User: A tyrosine sits among loops rich in aspartate and glutamate on this target, a low-complexity protein from Nostoc, or possibly one domain of it.

The target sequence is MDAEELLRRYANGDRDFTRVDLSNANLSRTDLRGINLSRAYLDGANLMDANLSGACLVGTHFEATEMINTDLRQANLSNSHLSADLSGANLSGADLNRADLYSASLENALLIGADLSYAKLEAAIFDGANLSYANLTGSTDGHVNDAILDRTIMWDGSIGNN

The starting minibinder, 76 residues long, is SKEAELEKQIGRATLSMRKIKFHPEKGIDEESLKHFNNVRDFVKKNGHDLFNSLIEKNSEYLSDEDIEYLEKIVNQ

The predicted pose of the binder on its target:
């Protein structure tokens, strides 16, 4: 499926795009609020400045996806593959339970109140990110000390503040 | 810490390797050239042993042509 077909169907009220292959699609600056892309392939796609707030993205593949400044507020990203460029993305209130964020860039991302419990955070970059009220219970160590920590639940269950 | 900074550099190099788009008939595009240069700079700073480990870990995202080009530029 290409971006033009996706956007046409979305404009007609379609929201179910589970398991579609959108690898390398250009979806920059698009309005995709509430879309269901569960288990879809978006590897290498461009989602820069796109709006995916409230989207269902369970188990979705975002390997090497460009997601700079993407709006992902309250999206369900549980079990997703997010080795992606999420710099400046808004993930506030997102469900990232068990997401694979290996090597992700989350520089300056907003993760306020996000659920990162049991996420894989190896080699992820959190410099300048806002993790206030985020839940990191059971996650791997992502070296988050250069992020904003305010009432953050750390991987060991302790409360982080800086 | 030195360990935390190295892990961040590994993350940047890994993401760059996964974004490479080499086209044998068209050559390397400008976006992929930036990613190749990021990998070269990583190797200059951190050495070839780590580069070889990252190539192996990322081999499913890299064509044989991508790997050959990467090896060429890091040996300059």
């Amino acid at each position: 499926m290409d971006a033009e077909e996706l956007l046409r169907r979305y404009a007609n009220g379609d929201r179910d795009f589970t398991r579609v292959d959108l690898s390398n699609a250009n979806l920059s600056r698009t309005d995709l609020r509430g879309i269901n892309l569960s288990r879809a392939y978006l590897d290498g796609a461009n989602l820069m400045d796109a709006n995916l707030s409230g989207a269902c993205l369970v188990g979705t593949h975002f390997e090497a996806t460009e997601m700079i400044n993407t709006d992902l507020r309250q999206a369900n990203l549980s079990n997703s593959h997010l080795s992606a460029d999420l710099s400046g993305a808004n993930l506030s209130g997102a469900d990232l339970n068990r997401a694979d964020l290996y090597s992700a860039s989350l520089e300056n991302a907003l993760l306020i109140g996000a659920d990162l419990s049991y996420a894989k955070l190896e080699a992820a970059i959190f410099d300048g990110a806002n993790l206030s009220y985020a839940n990191l219970t059971g996650s791997t160590d992502g070296h988050v000390n250069d992020a904003i920590l305010d009432r953050t639940i750390m991987w060991d269950g302790s409360i982080g503040n800086n | 810490s030195k360990e935390a900074e190295l892990e961040k550099q590994i993350g940047r190099a890994t993401l760059s390797m996964r974004k490479i788009k080499f086209h044998p008939e068209k050559g390397i595009d400008e976006e992929s050239l930036k990613h190749f240069n990021n990998v070269r700079d990583f190797v200059k700073k951190n050495g070839h042993d780590l580069f070889n480990s990252l190539i192996e870990k990322n081999s499913e995202y890299l064509s044989d042509e991508d790997i050959e080009y990467l090896e060429k530029i890091v040996n300059q």

How are swaps in the binder judged?

Expert: Each design is compared with the reference, the best so far, which initially is the starting sequence. All structures and effects come from a model's prediction of the interface, not from measurement.

User: What does Arg18→Val/Asn58→His do?

Expert: It gives a large predicted gain and becomes the reference. The start has no reliable placement on the target. Now Val18, in helix 1, rests against target Ala64, while His58, in helix 3, stacks against and hydrogen-bonds to target Tyr102 and touches Glu122. Neither swap can be credited alone.

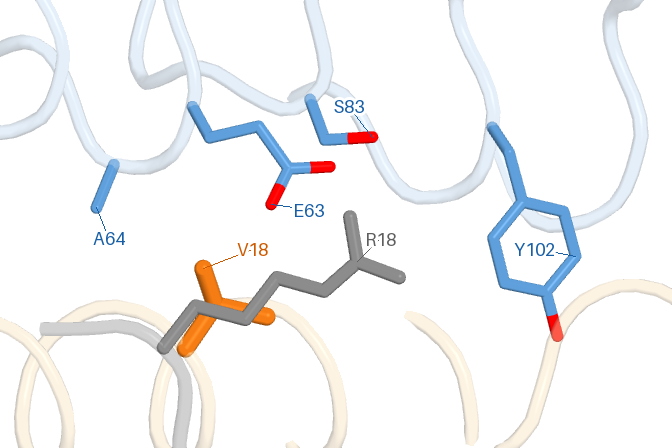
Arg18→Val near target Glu63, Ala64, Ser83 and Tyr102, with the old side chain gray, the new one orange and target residues blue. Here and below, any dashes link polar atoms that lie close in one sampled model; the text counts only contacts that most of the models share.

User: And Phe22→His, in helix 1?

Expert: Predicted binding is reduced. Phenylalanine covers target Asp43, Gly44, Glu63 and Ala64. The smaller histidine keeps only Asp43 and Ala64 and forms no hydrogen bond here, which may explain the loss.

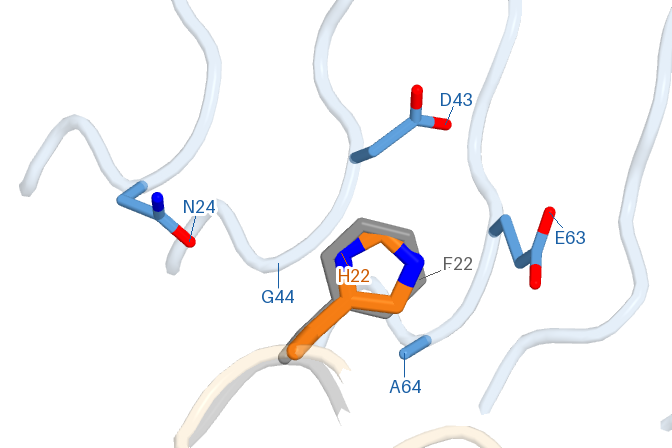
Phe22→His beside target Asn24, Asp43, Gly44, Glu63 and Ala64.

User: How about Thr14→Val?

Expert: That is predicted to be strongly deleterious. Either residue touches target Ser103, so the local contact doesn't explain it. Further along helix 1, however, Lys19 loses its salt bridges to target Glu66 and Asp85.

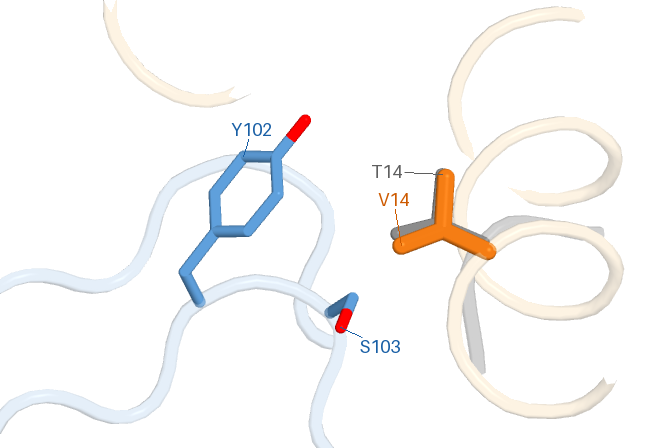
Thr14→Val beside target Tyr102 and Ser103.

User: What happens with Glu7→Asp/Arg12→Thr?

Expert: The design is expected to be a much weaker binder, with no dependable pose. In the reference, Glu7 hydrogen-bonds to target His143, and Arg12 pairs with target Glu107 and Asp127. Shortening one side chain and neutralizing the other plausibly loosens helix 1.

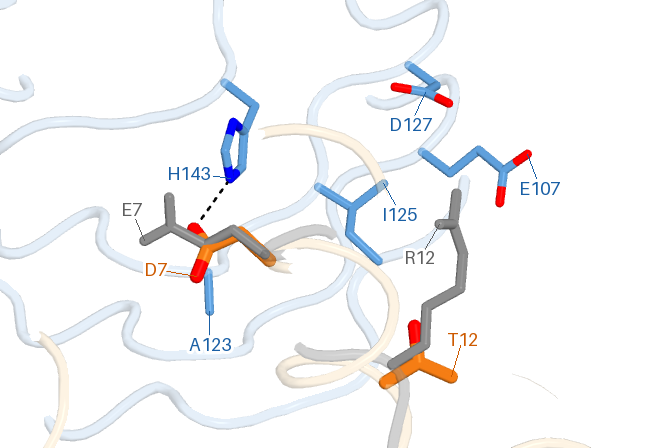
Glu7→Asp/Arg12→Thr near target Glu107, Asp127 and His143.

User: And Lys8→Phe/Leu15→Gln?

Expert: Predicted binding is greatly reduced, and the pose becomes uncertain. The pair removes Lys8, which forms salt bridges with target Asp127 and Asp146, and puts a polar group where Leu15 lies against target Ala84 and Asp85. Either could matter.

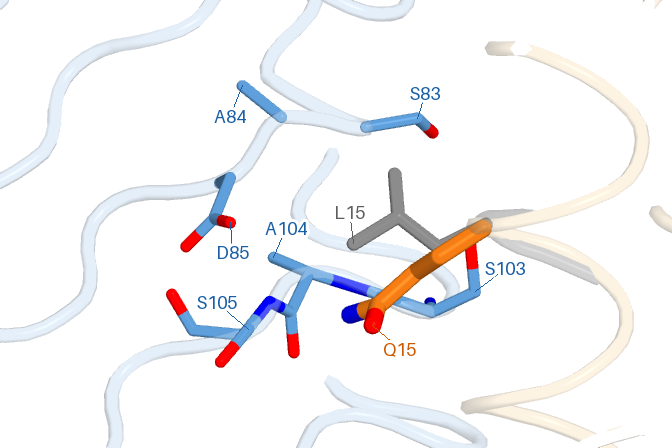
Leu15→Gln, overlaid on the earlier design's pose, near target Ala84 and Asp85.

User: What about Lys57→Gln/Tyr61→Phe, in helix 3?

Expert: There is a large predicted loss. Gln57 gives up lysine's salt bridge to target Asp141. Phe61, lacking a hydroxyl, keeps target Tyr102 but loses Lys120 and the hydrogen bond to Glu122. Binder Lys19 also loses its salt bridges.

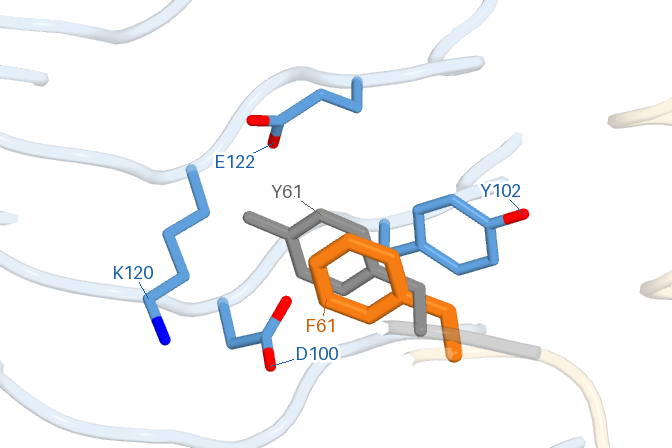
Tyr61→Phe among target Asp100, Tyr102, Lys120 and Glu122.

User: How does Ala4→Asn/Leu62→Trp fare?

Expert: It is predicted to be strongly deleterious. Asn4 touches target His143 as alanine does, and Trp62 hydrogen-bonds to target Tyr102, which this loop's leucine only grazes. But binder His23 trades its bond to target Gly44 for one to Asn24, and binder Tyr61 leaves target Lys120. The added bulk may shift the fit.

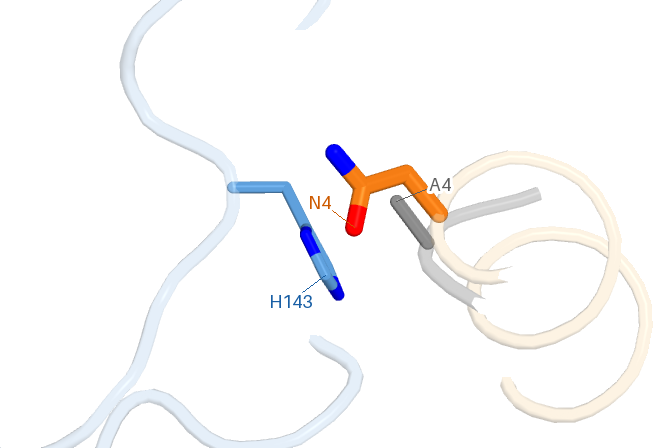
Ala4→Asn beside target His143.

User: And Val18→Arg/Asn52→Asp?

Expert: Predicted binding is greatly improved, making this the reference. Arg18 trades valine's contact with target Ala64 for a salt bridge to Glu63, a natural match for an acidic surface. Position 52, in helix 3, has no lasting target contact either way, though an indirect contribution is possible. Arginine's return suggests that valine was not essential to the earlier gain.

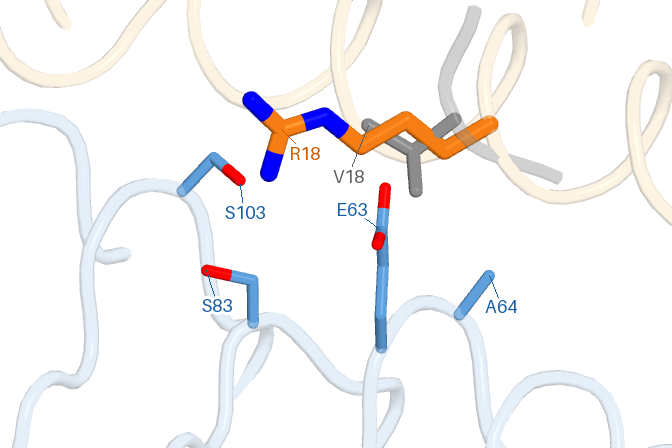
Val18→Arg near target Glu63, Ala64 and Ser83.

User: What does Glu7→Asp do alone?

Expert: This design is expected to be a weaker binder. Aspartate still reaches target Ala123 and His143, but binder Ala4 leaves His143 and binder His58 loses its hydrogen bond to target Tyr102. Perhaps the shorter side chain keeps its partners by pulling the binder out of position.

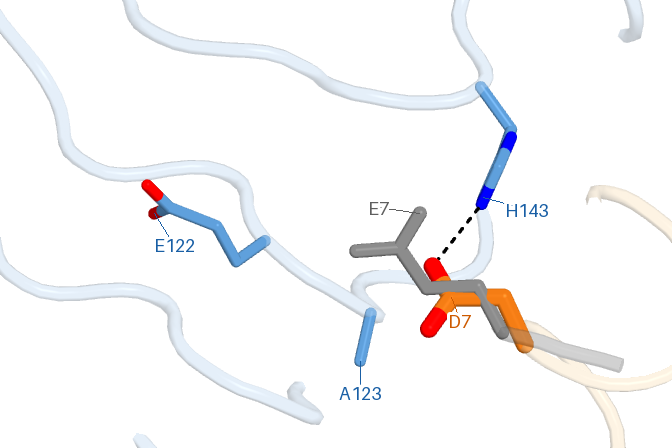
Glu7→Asp beside target Glu122, Ala123 and His143.

User: How about Lys8→Asp/Tyr61→His?

Expert: The result is a predicted loss. Asp8 gains a hydrogen bond to target His143, but places negative charge by Asp127 and Asp146, lysine's former partners, where repulsion is likely. His61 keeps target Tyr102 and Lys120 but loses Glu122.

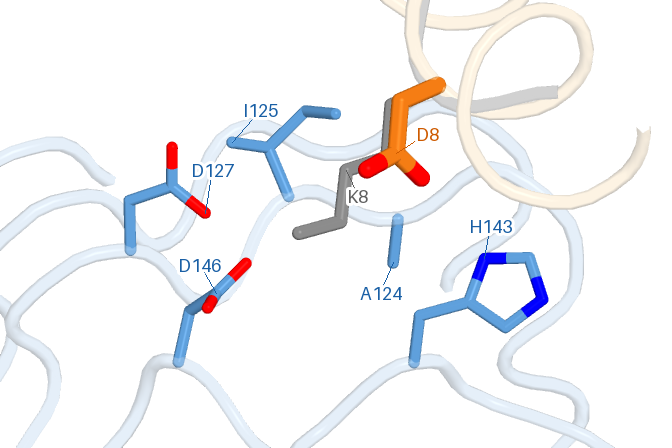
Lys8→Asp near target Asp127, His143 and Asp146.

User: And His58→Tyr/Glu60→Trp?

Expert: Predicted binding is sharply reduced. Tyr58 touches target Glu122 but lacks histidine's hydrogen bond to Tyr102. Trp60 lies against that target tyrosine, whereas glutamate only brushes Lys120. The new aromatic contact apparently does not compensate, and binder Thr14 also leaves target Ser103.

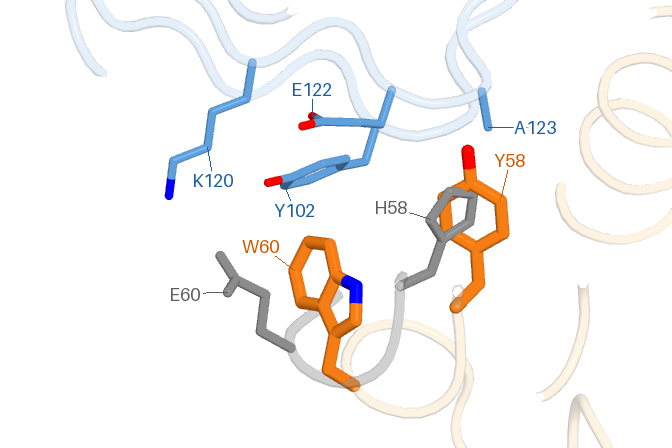
His58→Tyr/Glu60→Trp near target Tyr102, Lys120 and Glu122.

User: What does Phe22→His do in the current reference?

Expert: Here it is predicted to be beneficial, and it is carried forward. Histidine keeps phenylalanine's contacts with target Asp43, Gly44 and Ala64 and adds hydrogen bonds to Asn24 and Glu63, although binder Arg18 loses its salt bridge to Glu63. Binder Glu7 also gains a bond to the backbone of target Ala123. The same swap gives a predicted loss with Val18 and Asn52, so the background seems to decide whether the ring finds polar partners.

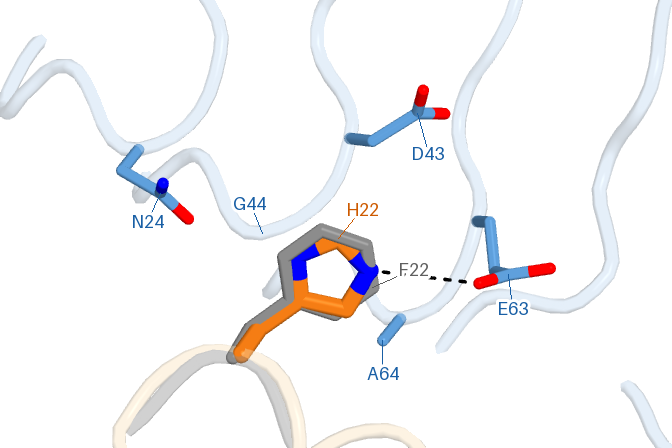
Phe22→His among target Asn24, Asp43, Gly44, Glu63 and Ala64.

User: What about Glu7→Tyr/Lys8→Glu?

Expert: That brings a large predicted loss. Tyr7 lies against target Ala123 and His143 without glutamate's hydrogen bonds. Glu8 replaces lysine's salt bridges with like charge beside target Asp127 and Asp146, probably a further cost.

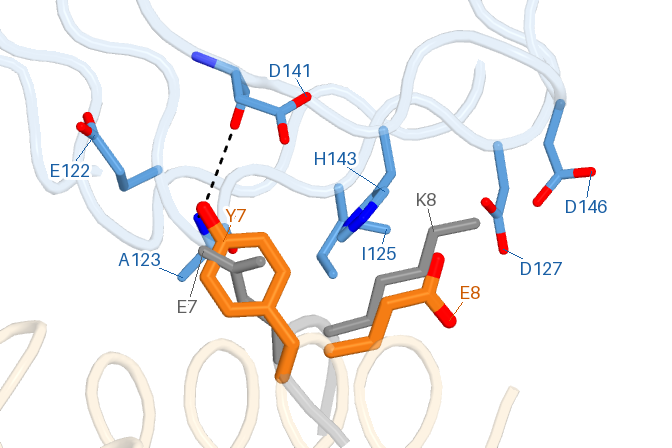
Glu7→Tyr/Lys8→Glu near target Ala123, Asp127, His143 and Asp146.

User: And Arg12→Leu/Lys19→Met?

Expert: A much weaker binder is expected. Leu12 still touches target Ile125, and Met19 target Ala64, but the salt bridges to target Glu107, Asp127, Glu66 and Asp85 disappear. Hydrophobic contact seems a poor substitute for charge here.

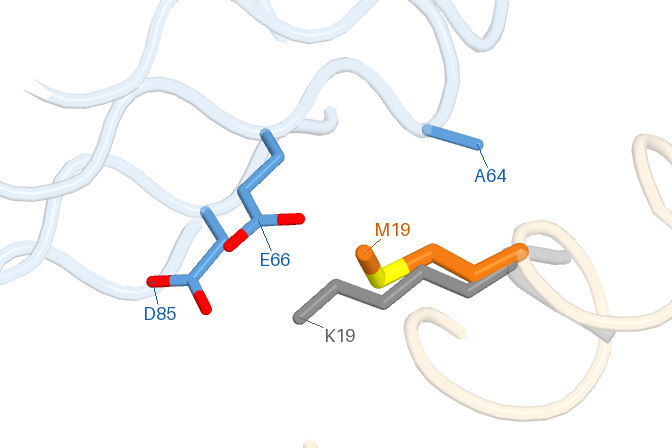
Lys19→Met beside target Ala64, Glu66 and Asp85.

User: How does Glu7→Gln/Leu15→Glu fare?

Expert: It is predicted to be strongly deleterious. Gln7 keeps the hydrogen bond to target His143 but not the one to Ala123. Glu15 keeps target Ala84 but leaves Asp85, and binder Lys19 loses its salt bridge to target Glu66. An added acid may be unwelcome among these carboxylates.

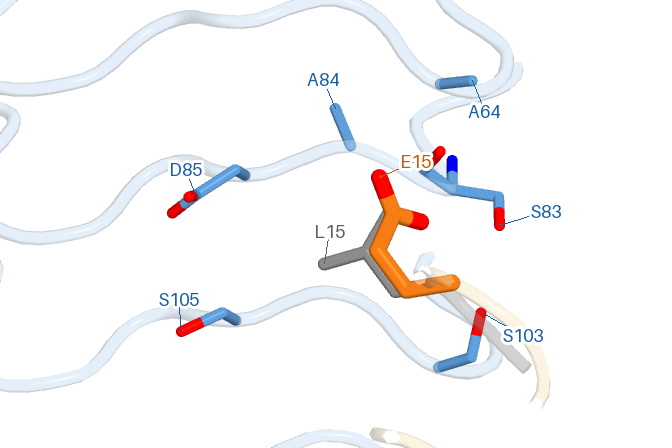
Leu15→Glu near target Ser83, Ala84 and Asp85.

User: And Arg12→Glu/His22→Arg?

Expert: Predicted binding is greatly reduced. Glu12 touches target Ile125 but cannot pair with Glu107 or Asp127. Arg22 hydrogen-bonds to target Asn24 and the Asp43 backbone, yet loses Glu63 and Ala64. The charge reversal is a plausible cause, though it isn't isolated.

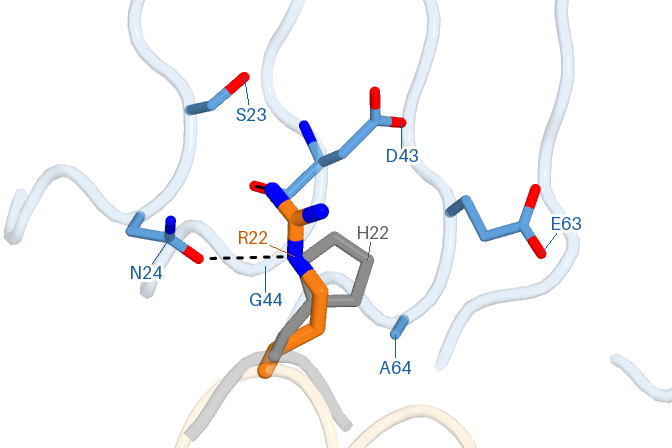
His22→Arg among target Asn24, Asp43, Glu63 and Ala64.

User: What does Tyr61→Arg do?

Expert: It gives a predicted loss. Arginine forms a salt bridge with target Asp100 and still touches Tyr102, but gives up Lys120 and the hydrogen bond to Glu122. Helix 1 loses hydrogen bonds too. Tyrosine's ring and hydroxyl appear to suit this patch better than a positive charge.

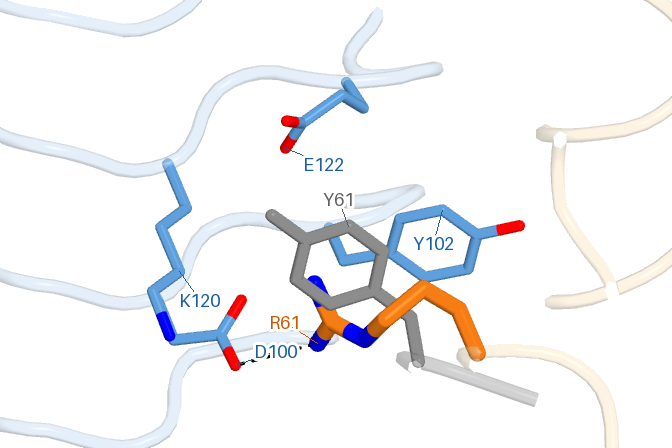
Tyr61→Arg among target Asp100, Tyr102, Lys120 and Glu122.

User: Which design is best overall?

Expert: The one carrying Phe22→His/Asn52→Asp/Asn58→His. Its interface is confidently modelled, and it is expected to be a much stronger binder than the start.

Its sequence is SKEAELEKQIGRATLSMRKIKHHPEKGIDEESLKHFNNVRDFVKKNGHDLFDSLIEKHSEYLSDEDIEYLEKIVNQ

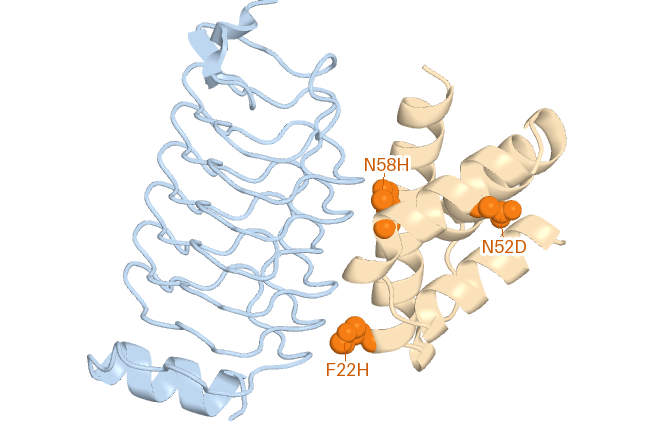
The final complex, with the target pale blue, the binder pale orange and side chains that differ from the start as orange spheres.

User: What does this target want from a binder?

Expert: The predictions favor long, positive side chains along helix 1, facing the acidic loops: Lys8 for target Asp127 and Asp146, Arg12 for Glu107 and Asp127, and Lys19 for Glu66 and Asp85, with Arg18 near Glu63 and Ser83. Between them, they favor Glu7 reaching target Ala123 and His143, Thr14 on Ser103, and nonpolar Leu15 on Ala84. Rings that can hydrogen-bond complete the interface: His22 at target Asn24 and Glu63, given the Arg18/Asp52 background, and His58 and Tyr61 around target Tyr102 and Glu122.

The predictions argue against acidic or neutral replacements at binder positions 8 and 12, losing the charge at 19, polar residues at 15, and tryptophan at 60 or 62, though all of that rests on paired swaps. Single swaps disfavor aspartate at 7, valine at 14 and arginine at 61.